# A nanobody against a glycogen debranching enzyme domain

The starting design is a 118-residue nanobody set against a bacterial target, the glycogen debranching enzyme bacterial and archaeal type N-terminal domain-containing protein.

Target sequence: MSINFGREICGDHTKAEEYEWLVTNGIGGYASGTLSGMLTRRYHGLLVGALKPPLERSLLLSKLDETVKYRDKYYPIHTNRWEDGTIEPSGYQNIESFTLEGTIPKWSFACADALLQKRIWMQHGQNTTYIQYALERGSSPIKLSIKALVNYRDYHGNTIDLSGNKSKL

Starting design: QVQLQESGGGLVQPGGSLRLSCAASGFTLSKSIMSWVRQAPGEGREWVSSIASVGGVTYYADSVKGRFTIARDNVKNTLYLLMDSLKSDDTAVYYCARGAPGDLPDSWGQGTQVTVSS

Predicted complex (target, then binder):
């Protein structure tokens, strides 16, 4: 199946957050999220394991927050919505395209003249998610900073603390 | 309000076929991950199949792969599970769910009983 979303979809956070991708390991484990990387559903995550018994599912990795440093400028490639409705960072604006390579979701992020690709897939039969970053184009080195969020609460969650100003994603 | 209503279950002999339907309202079905999950008497819930929003990619549990087909009709806002070559082990209540594989979907239907008996 061939899908190619350009900046008209990916650059509009309202549209991008409505499209959900999914990969599975064939035994009930999965990874899923939106085109923008914003988590909009309780079931979104990058590694939800099929653990039996005594557990059916475990959320093991919620989200990666990535930032590219290139030629003294910073380019987020992740997107968060805070409890006050603020979108920060707006990494969706750096998505040049999203496509499926077979069943594998693939993002292309444009950071000035650099092009960074991200791919996500799972090992069949195992609770393992692979997340690959590849620099496809660029005239200088990049620095990729990654923050792993293992305990994530989205804006739909029953456990969002309304007494605070913001939730850490 | 999100609602999911399953139908099409029944009693069928081994080797038979059924088509389950799940009418959805309150959301656009094609923009959500949709799943079928089943529960046999005295058992935990077992993931059966999912269809992704992006690209309509379909996934199946190994126990049903090659026999079951998940499909959707975006005009009717309806999810289907086409079940062929049914076995006694397929006897269960089948639930339509908005969400990824597992037991944490946003919404569930009330279920439809499928009984495979010789």
């Amino acid at each position: 199946m061939s899908i190619n979303f350009g900046r008209e979809i990916c650059g509009d956070h309202t549209k991008a957050e409505e499209y959900e991708w999914l990969v599975t390991n064939g035994i009930g484990g999965y990874a899923s999220g939106t085109l923008s990387g914003m988590l909009t559903r309780r079931y979104h995550g990058l590694l939800v394991g099929a653990l039996k018994p005594p557990l059916e599912r475990s959320l093991l990795l919620s989200k990666l927050d990535e930032t590219v440093k290139y030629r003294d400028k910073y380019y987020p490639i992740h997107t968060n919505r805070w409890e006050d409705g603020t979108i920060e960072p707006s990494g969706y604006q750096n998505i040049e395209s999203f496509t499926l390579e077979g069943t594998i979701p693939k993002w292309s992020f444009a950071c000035a003249d650099a092009l960074l690709q991200k791919r996500i897939w799972m090992q069949h039969g195992q609770n393992t998610t692979y997340i690959q970053y590849a620099l496809e184009r660029g005239s200088s080195p990049i620095k990729l900073s990654i923050k792993a969020l293992v305990n994530y609460r989205d804006y739909h969650g029953n456990t969002i603390d309304l007494s605070g100003n913001k939730s850490k994603l | 309000q999100v609602q999911l209503q399953e139908s099409g279950g029944g009693l069928v002999q081994p080797g038979g076929s059924l088509r389950l339907s799940c009418a959805a309202s309150g959301f656009t079905l094609s923009k959500s991950i949709m799943s079928w999950v089943r529960q046999a008497p005295g058992e935990g819930r077992e993931w059966v199949s999912s269809i992704a929003s992006v690209g309509g990619v379909t996934y199946y549990a190994d126990s049903v792969k090659g026999r079951f087909t998940i499909a959707r009709d975006n005009v009717k806002n309806t999810l289907y599970l086409l079940m062929d070559s049914l076995k006694s082990d397929d006897t269960a209540v089948y639930y339509c769910a908005r969400g990824a594989p597992g037991d944490l979907p946003d919404s569930w239907g009330q279920g439809t009983q499928v009984t495979v008996s010789s």

Numbering is sequential along each chain, not by an antibody scheme. The binder's CDR2 loop lies along the target strand from E20 to T24, while CDR3 covers target Y30 and Y43. In CDR1, K31 forms a salt bridge with target E18, and framework W47 rests on target G26 and G28.

All structures and effects on binding here are computed, not measured. Each trial edits the parent sequence, meaning the best design so far, and only predicted improvements are carried forward.

## CDR3 and the edge of CDR2

Problem 1. Binder A100 rests against target Y30 and Y43. Does A to V at position 100 make a stronger binder?

Solution. No, it is predicted to be weaker. Valine also reaches target L22, but binder P101 leaves target L22, G28 and Y30 and makes a backbone hydrogen bond to target R57. The branched side chain probably displaces the loop.

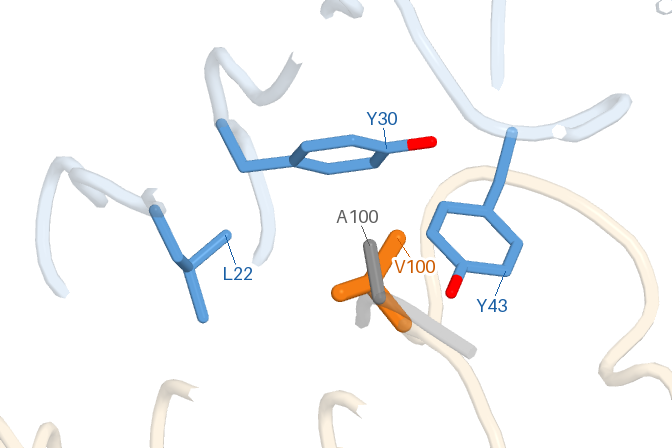
A to V at position 100, with the old side chain gray, the new one orange, and target L22, Y30 and Y43 blue. Each close-up shows one of several predicted models, with close polar atoms joined by dashes; the text goes by what most predictions agree on, which may be fewer bonds.

Problem 2. Binder G55 grazes target I3 and L100. Does G to E at position 55 improve affinity?

Solution. No, predicted affinity drops. The binder cannot be placed reliably, so the cause is uncertain, but a charge may suit these hydrophobic neighbors poorly.

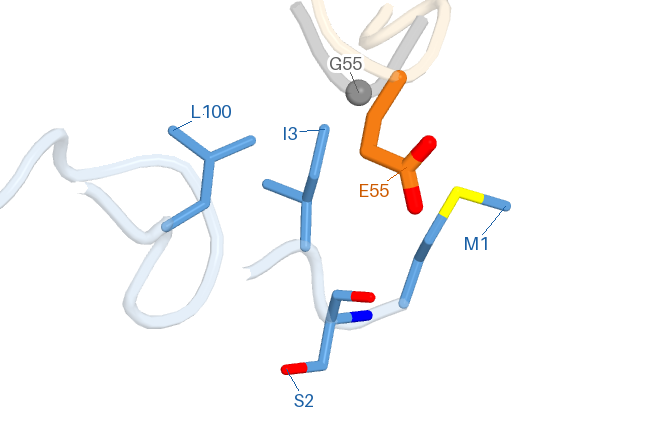
G to E at position 55, with target M1, S2, I3 and L100.

Problem 3. Binder L104 just brushes target Y43. Is L to M at position 104 an improvement on the parent sequence?

Solution. No, the two are predicted to be roughly equal. Methionine only skims target R42 and Y43, apparently trading one loose contact for another.

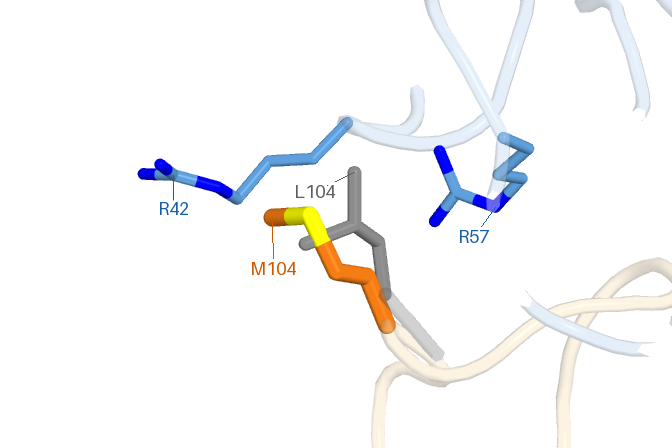
L to M at position 104, with target R42 and R57.

Problem 4. Binder D106 forms a salt bridge with target R41 and leans on target Y43. Consider D to W at position 106. Does it raise, lower or preserve binding?

Solution. It lowers predicted binding. Tryptophan meets target H156 instead, binder D103 takes up target Y43, and binder P101 loses target L22. The large ring probably fits poorly where aspartate sits.

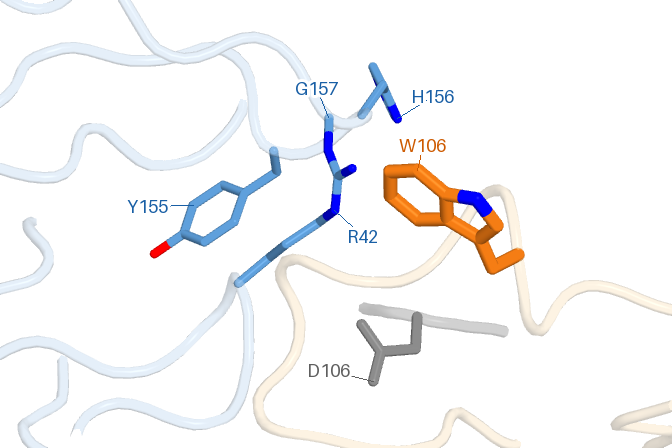
D to W at position 106, the old binder overlaid on the new pose, with target R42, Y155, H156 and G157.

## The surfaces around target T103, Y30 and Y43

Problem 5. Binder V57 touches target T103, and binder A100 touches target Y30 and Y43. Would V to I at position 57, with A to G at position 100, leave the nanobody worse at binding the target, or better?

Solution. Better, by prediction, and both edits enter the parent sequence. Isoleucine spans target L100 and T103, while glycine hardly meets the tyrosines. Binder I33 gains a backbone hydrogen bond to target E20, and binder A52 and L104 settle on target L22 and Y43, respectively. Binder P101 loses target L22, and binder D106 loses its salt bridge. Added hydrophobic reach and a closer fit may both help, but neither edit is tested alone.

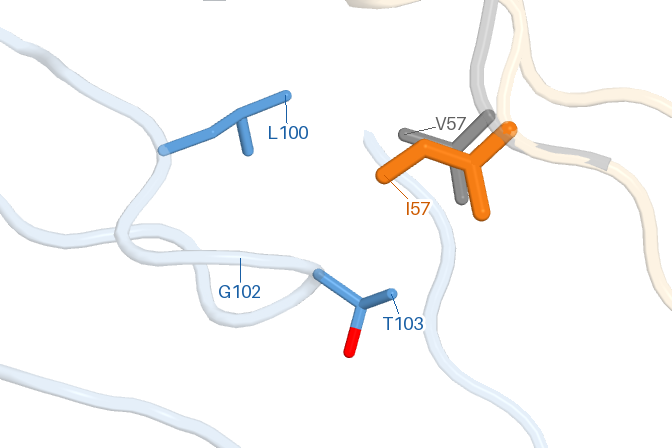
V to I at position 57, with target L100, G102 and T103.

Problem 6. Binder G99 lightly touches target Y43. Does G to L at position 99 make a stronger binder?

Solution. No, it is predicted to be far weaker. No dependable bound arrangement emerges. The loop may need glycine's small size or backbone freedom here.

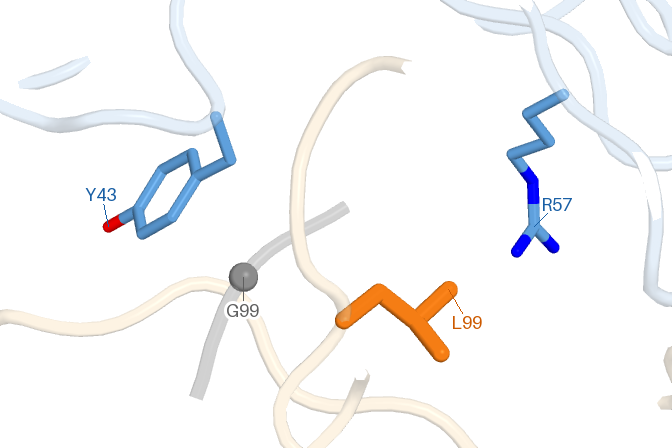
G to L at position 99, with target Y43 and R57.

Problem 7. Binder P105 makes a backbone hydrogen bond to target R42. Does P to A at position 105 improve affinity?

Solution. Yes, predicted affinity improves, and the edit is kept. In this model alanine only grazes target R42 and Y43, but binder L104 gains contact with target L59. Removing the rigid proline ring may let that neighboring leucine settle in.

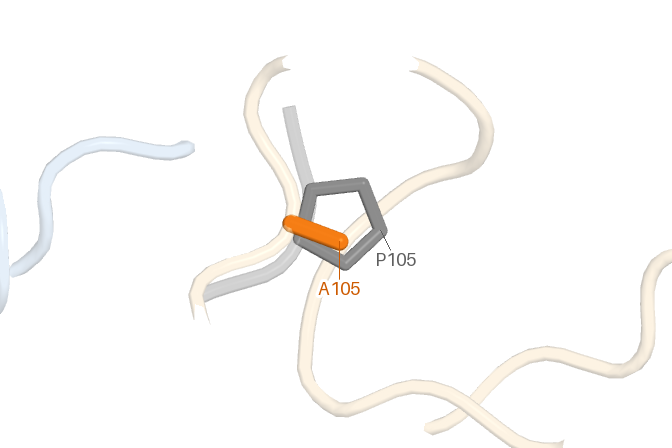
P to A at position 105, with no target residue near enough to draw.

Problem 8. Binder D103 makes a backbone hydrogen bond to target R42. Is D to E at position 103 an improvement on the parent sequence?

Solution. No, the prediction is roughly equal. Glutamate keeps both the charge and the backbone bond, which probably explains why its extra length matters little.

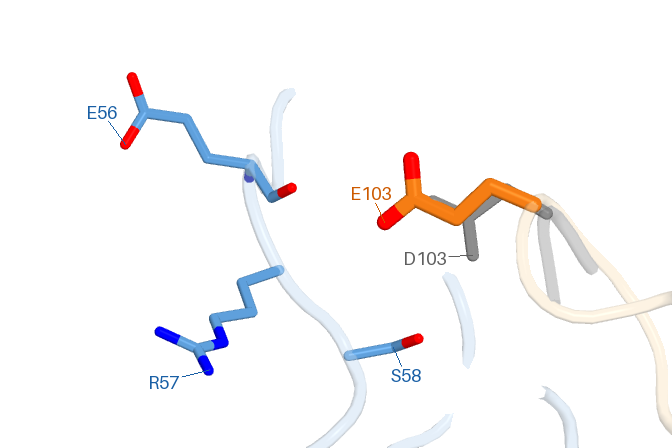
D to E at position 103, with target E56, R57 and S58.

Problem 9. Binder G100 skims target Y30 and Y43. Consider G to L at position 100. Does it raise, lower or preserve binding?

Solution. It lowers predicted binding sharply. Leucine presses on target Y30, and binder D106 regains its salt bridge with target R41. However, binder P101 loses target Y30, binder L104 loses target L59, and binder I33 loses its bond to target E20. As with valine, bulk here seems to unseat other contacts.

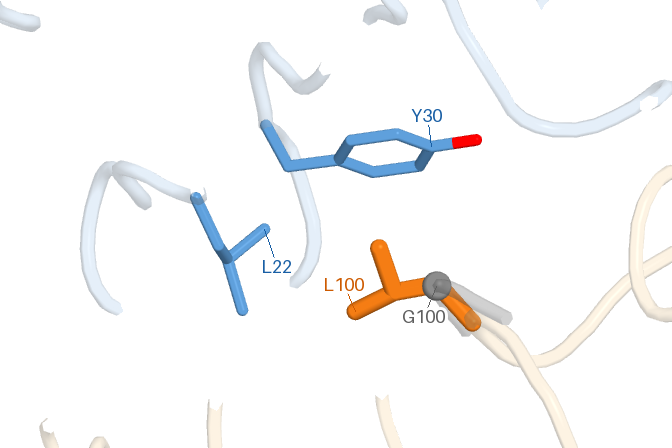
G to L at position 100, with target L22 and Y30.

## The loop tips and their flanks

Problem 10. Binder V54 nestles among target I3, Y19, E20, W21, F98 and L100, bonding backbone to backbone with E20. Binder L104 lies against target Y43, V48 and L59, with a backbone hydrogen bond to target R42. Would V to A at position 54, with L to R at position 104, give a worse binder or a better one?

Solution. Far worse, by prediction. Alanine keeps the backbone bond but packs only against target W21, and binder A52 and S53 lose their packing. Arginine retains leucine's packing partners and bonds to the backbone of target R42. The emptied hydrophobic patch is a plausible cause, though the new charge may share the blame.

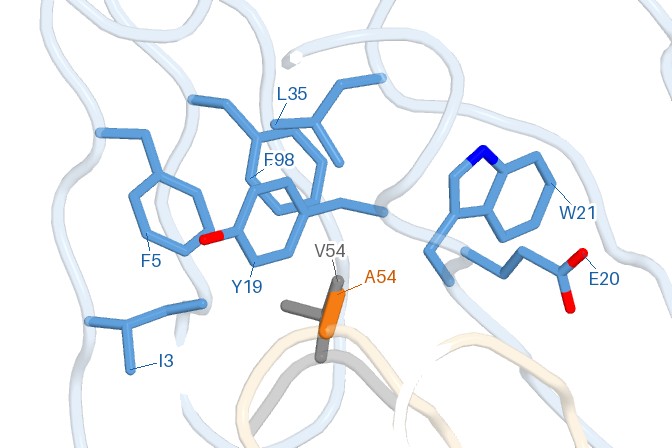
V to A at position 54, with target I3, F5, Y19, E20, W21, L35 and F98.

Problem 11. Binder G102 has no consistent contact with the target. Does G to N at position 102 make a stronger binder?

Solution. Yes, it is predicted to be stronger, and the edit joins the parent sequence. Asparagine rests against target S58, probably extending the interface without disturbing existing contacts.

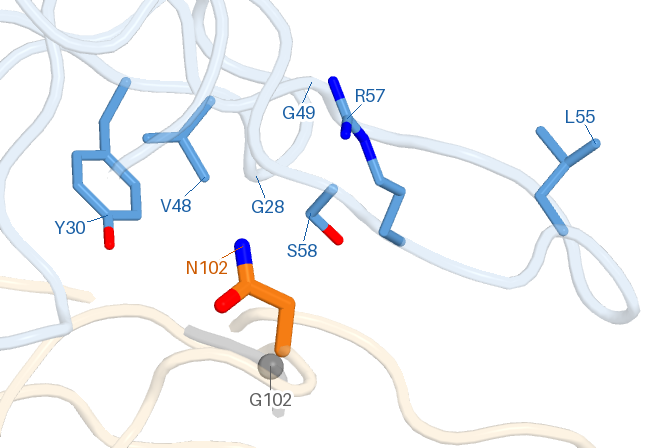
G to N at position 102, with target residues including Y30, V48, R57 and S58.

Problem 12. Binder G56 and T58 make no lasting target contact. Does G to N at position 56, with T to P at position 58, improve affinity?

Solution. No, predicted affinity is steady. Neither new residue engages the target, which likely explains the lack of effect.

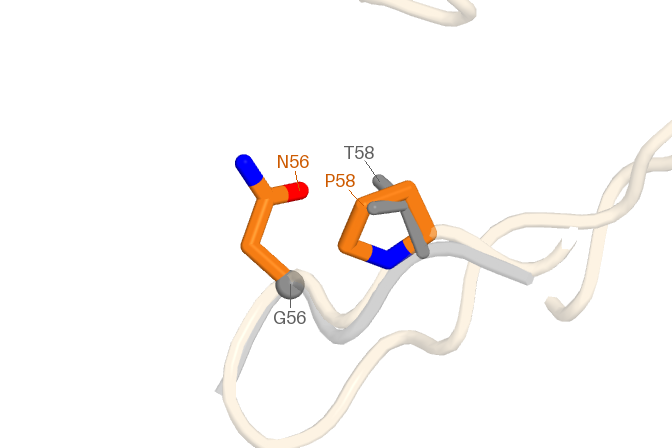
G to N at position 56 and T to P at position 58, with no target residue near enough to draw.

Problem 13. Binder D106 now lies against target R42 and Y43. Is D to W at position 106 an improvement on this parent sequence?

Solution. No, it is predicted to be a large step backward. Tryptophan only brushes target Y43, and binder D103 and L104 lose their backbone bonds to target R42. This parent has no salt bridge here to lose, so disruption by the bulky ring seems the better explanation for both tryptophan trials.

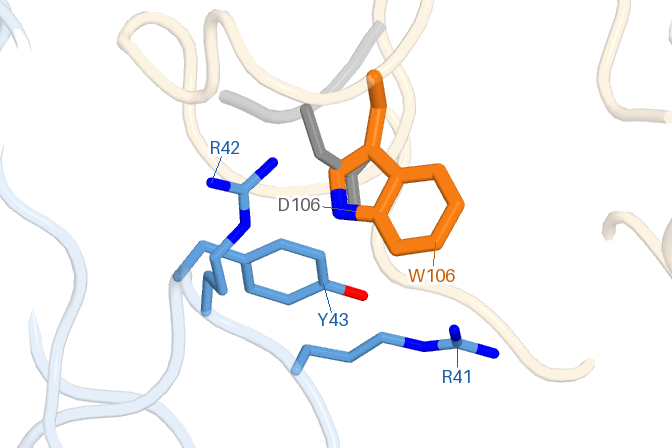
D to W at position 106, with target R41, R42 and Y43.

## Along CDR2 and the base of CDR3

Problem 14. Binder T58 has no steady partner on the target. Consider T to P at position 58 alone. Does it raise, lower or preserve binding?

Solution. It preserves predicted binding. Proline finds no partner either, and the backbone appears to tolerate its ring.

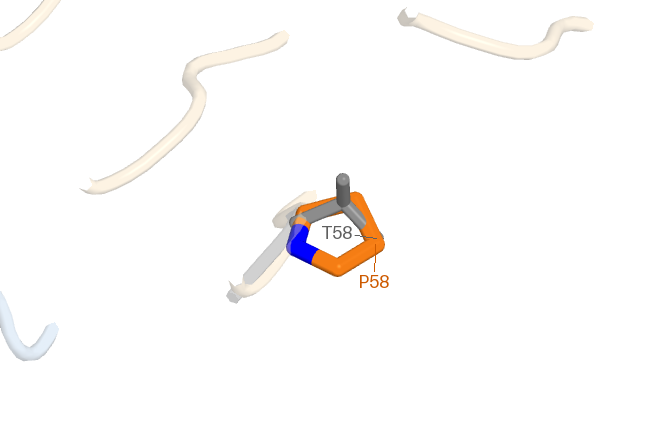
T to P at position 58, with no target residue near enough to draw.

Problem 15. Binder Y59 lies on target L22 and T24 and hydrogen-bonds to the L22 backbone, while binder N102 touches target S58. With Y to R at position 59 and N to I at position 102, would the nanobody be worse at holding the target, or better?

Solution. Much worse, by prediction. The binder's placement becomes uncertain. Arginine may be a poor substitute for tyrosine's flat ring and hydroxyl, and isoleucine may not suit the polar serine, but their effects cannot be separated.

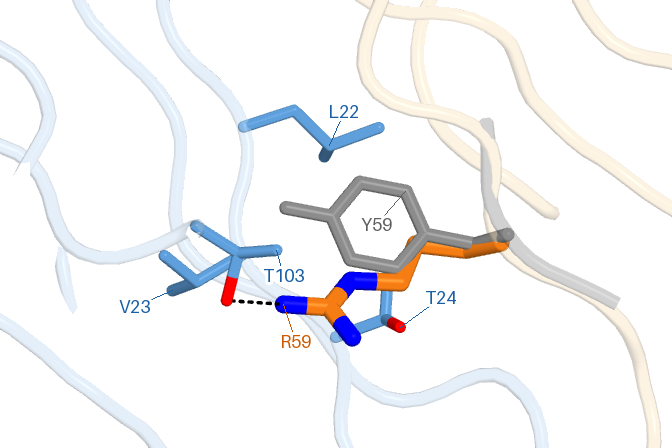
Y to R at position 59, with target L22, V23, T24 and T103.

Problem 16. Binder I57 contacts target L100 and T103. Does I to R at position 57 make a stronger binder?

Solution. No, it is predicted to be much weaker. Arginine keeps target T103 but loses target L100, and a new hydrogen bond from binder S32 to target R41 does not compensate. The site appears to prefer a branched hydrophobic side chain.

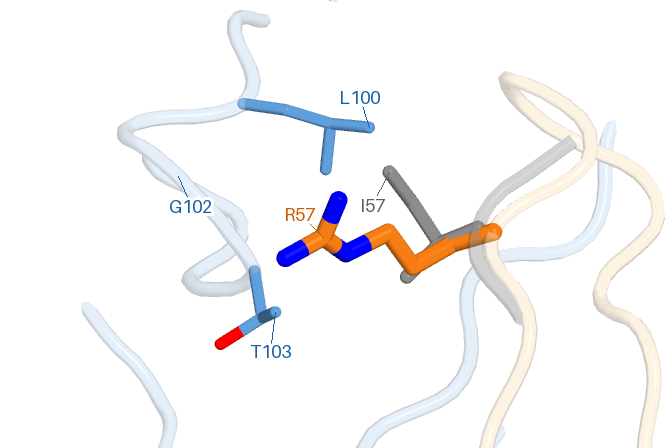
I to R at position 57, with target L100, G102 and T103.

Problem 17. Binder R98 rests on target Y43, near the like charge of target R41. Binder D103 hydrogen-bonds to target S58 and, through its backbone, to target R42. Does R to W at position 98, with D to L at position 103, improve affinity?

Solution. No, predicted affinity drops steeply. Tryptophan meets target R41 and leucine meets target L55, replacing the old contacts. Binder N102 loses target S58, and binder L104 loses target L59 and its bond to target R42. The broken polar network probably outweighs any relief of charge repulsion, though either edit could be responsible.

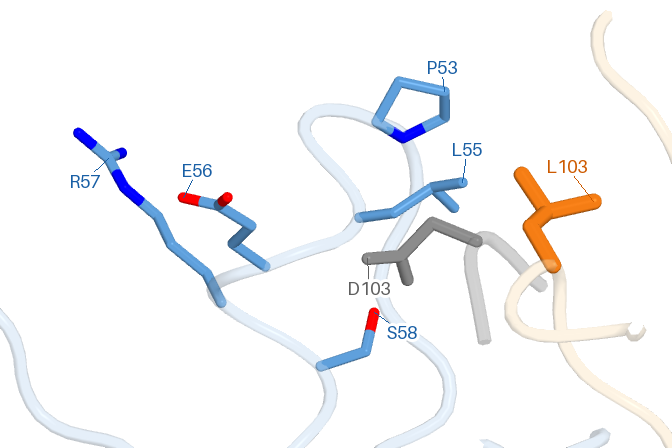
D to L at position 103, with target P53, L55, E56, R57 and S58.

Problem 18. Binder G55 grazes target I3 and L100, and binder G99 grazes target Y43. Is G to L at position 55, with G to Q at position 99, an improvement on the parent sequence?

Solution. No, it is a large predicted step backward. The modelled complex is too uncertain to read contacts from. The outcome fits the earlier single edits at these positions, suggesting a need for glycine's compactness or flexibility.

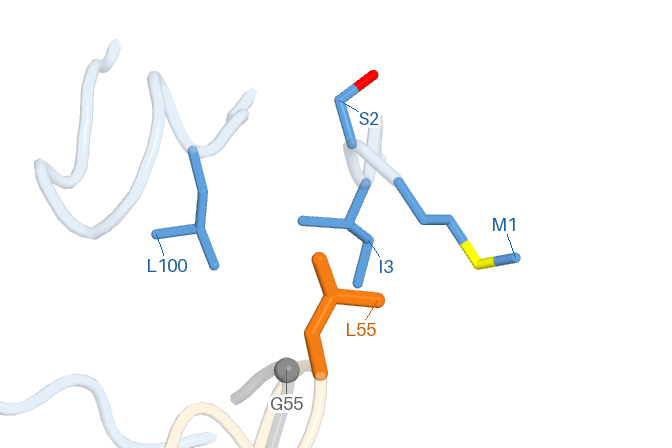
G to L at position 55, with target M1, S2, I3 and L100.

## The whole interface

The best design comes from trial 11 and is predicted to bind far better than the start. It carries V to I at position 57, A to G at position 100, G to N at position 102 and P to A at position 105.

Final design: QVQLQESGGGLVQPGGSLRLSCAASGFTLSKSIMSWVRQAPGEGREWVSSIASVGGITYYADSVKGRFTIARDNVKNTLYLLMDSLKSDDTAVYYCARGGPNDLADSWGQGTQVTVSS

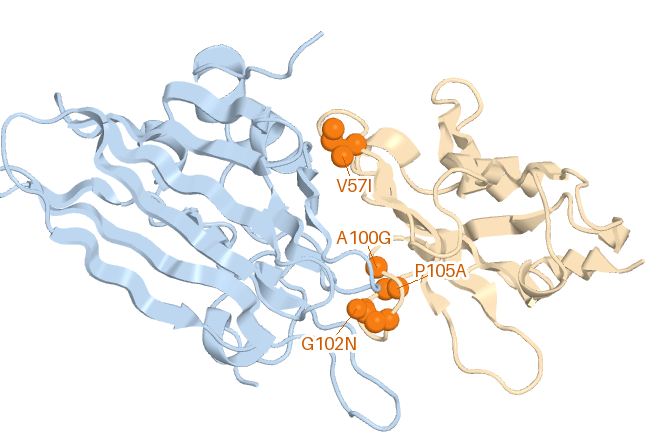
The final complex, with the target pale blue, the binder pale orange and the changed side chains as orange spheres.

In CDR2, the predictions favor branched hydrophobic side chains: binder V54 in the patch around target W21 and F98, and binder I57 against target L100. Binder I33, V54 and Y59 combine packing with hydrogen bonds along the target strand, supported by binder K31 and W47, which no trial varies.

In CDR3, they favor glycine at positions 99 and 100 and alanine over proline at 105. Polar binder N102 and D103 meet target S58, hydrophobic binder L104 lies on target Y43, V48 and L59, and in the final model the backbone of binder residues 103 to 105 bonds to target R42.

The predictions argue against bulk at binder positions 99, 100 and 106, glutamate at 55 and arginine at 57. The edits tried at 56 and 58 are tolerated but bring no predicted gain.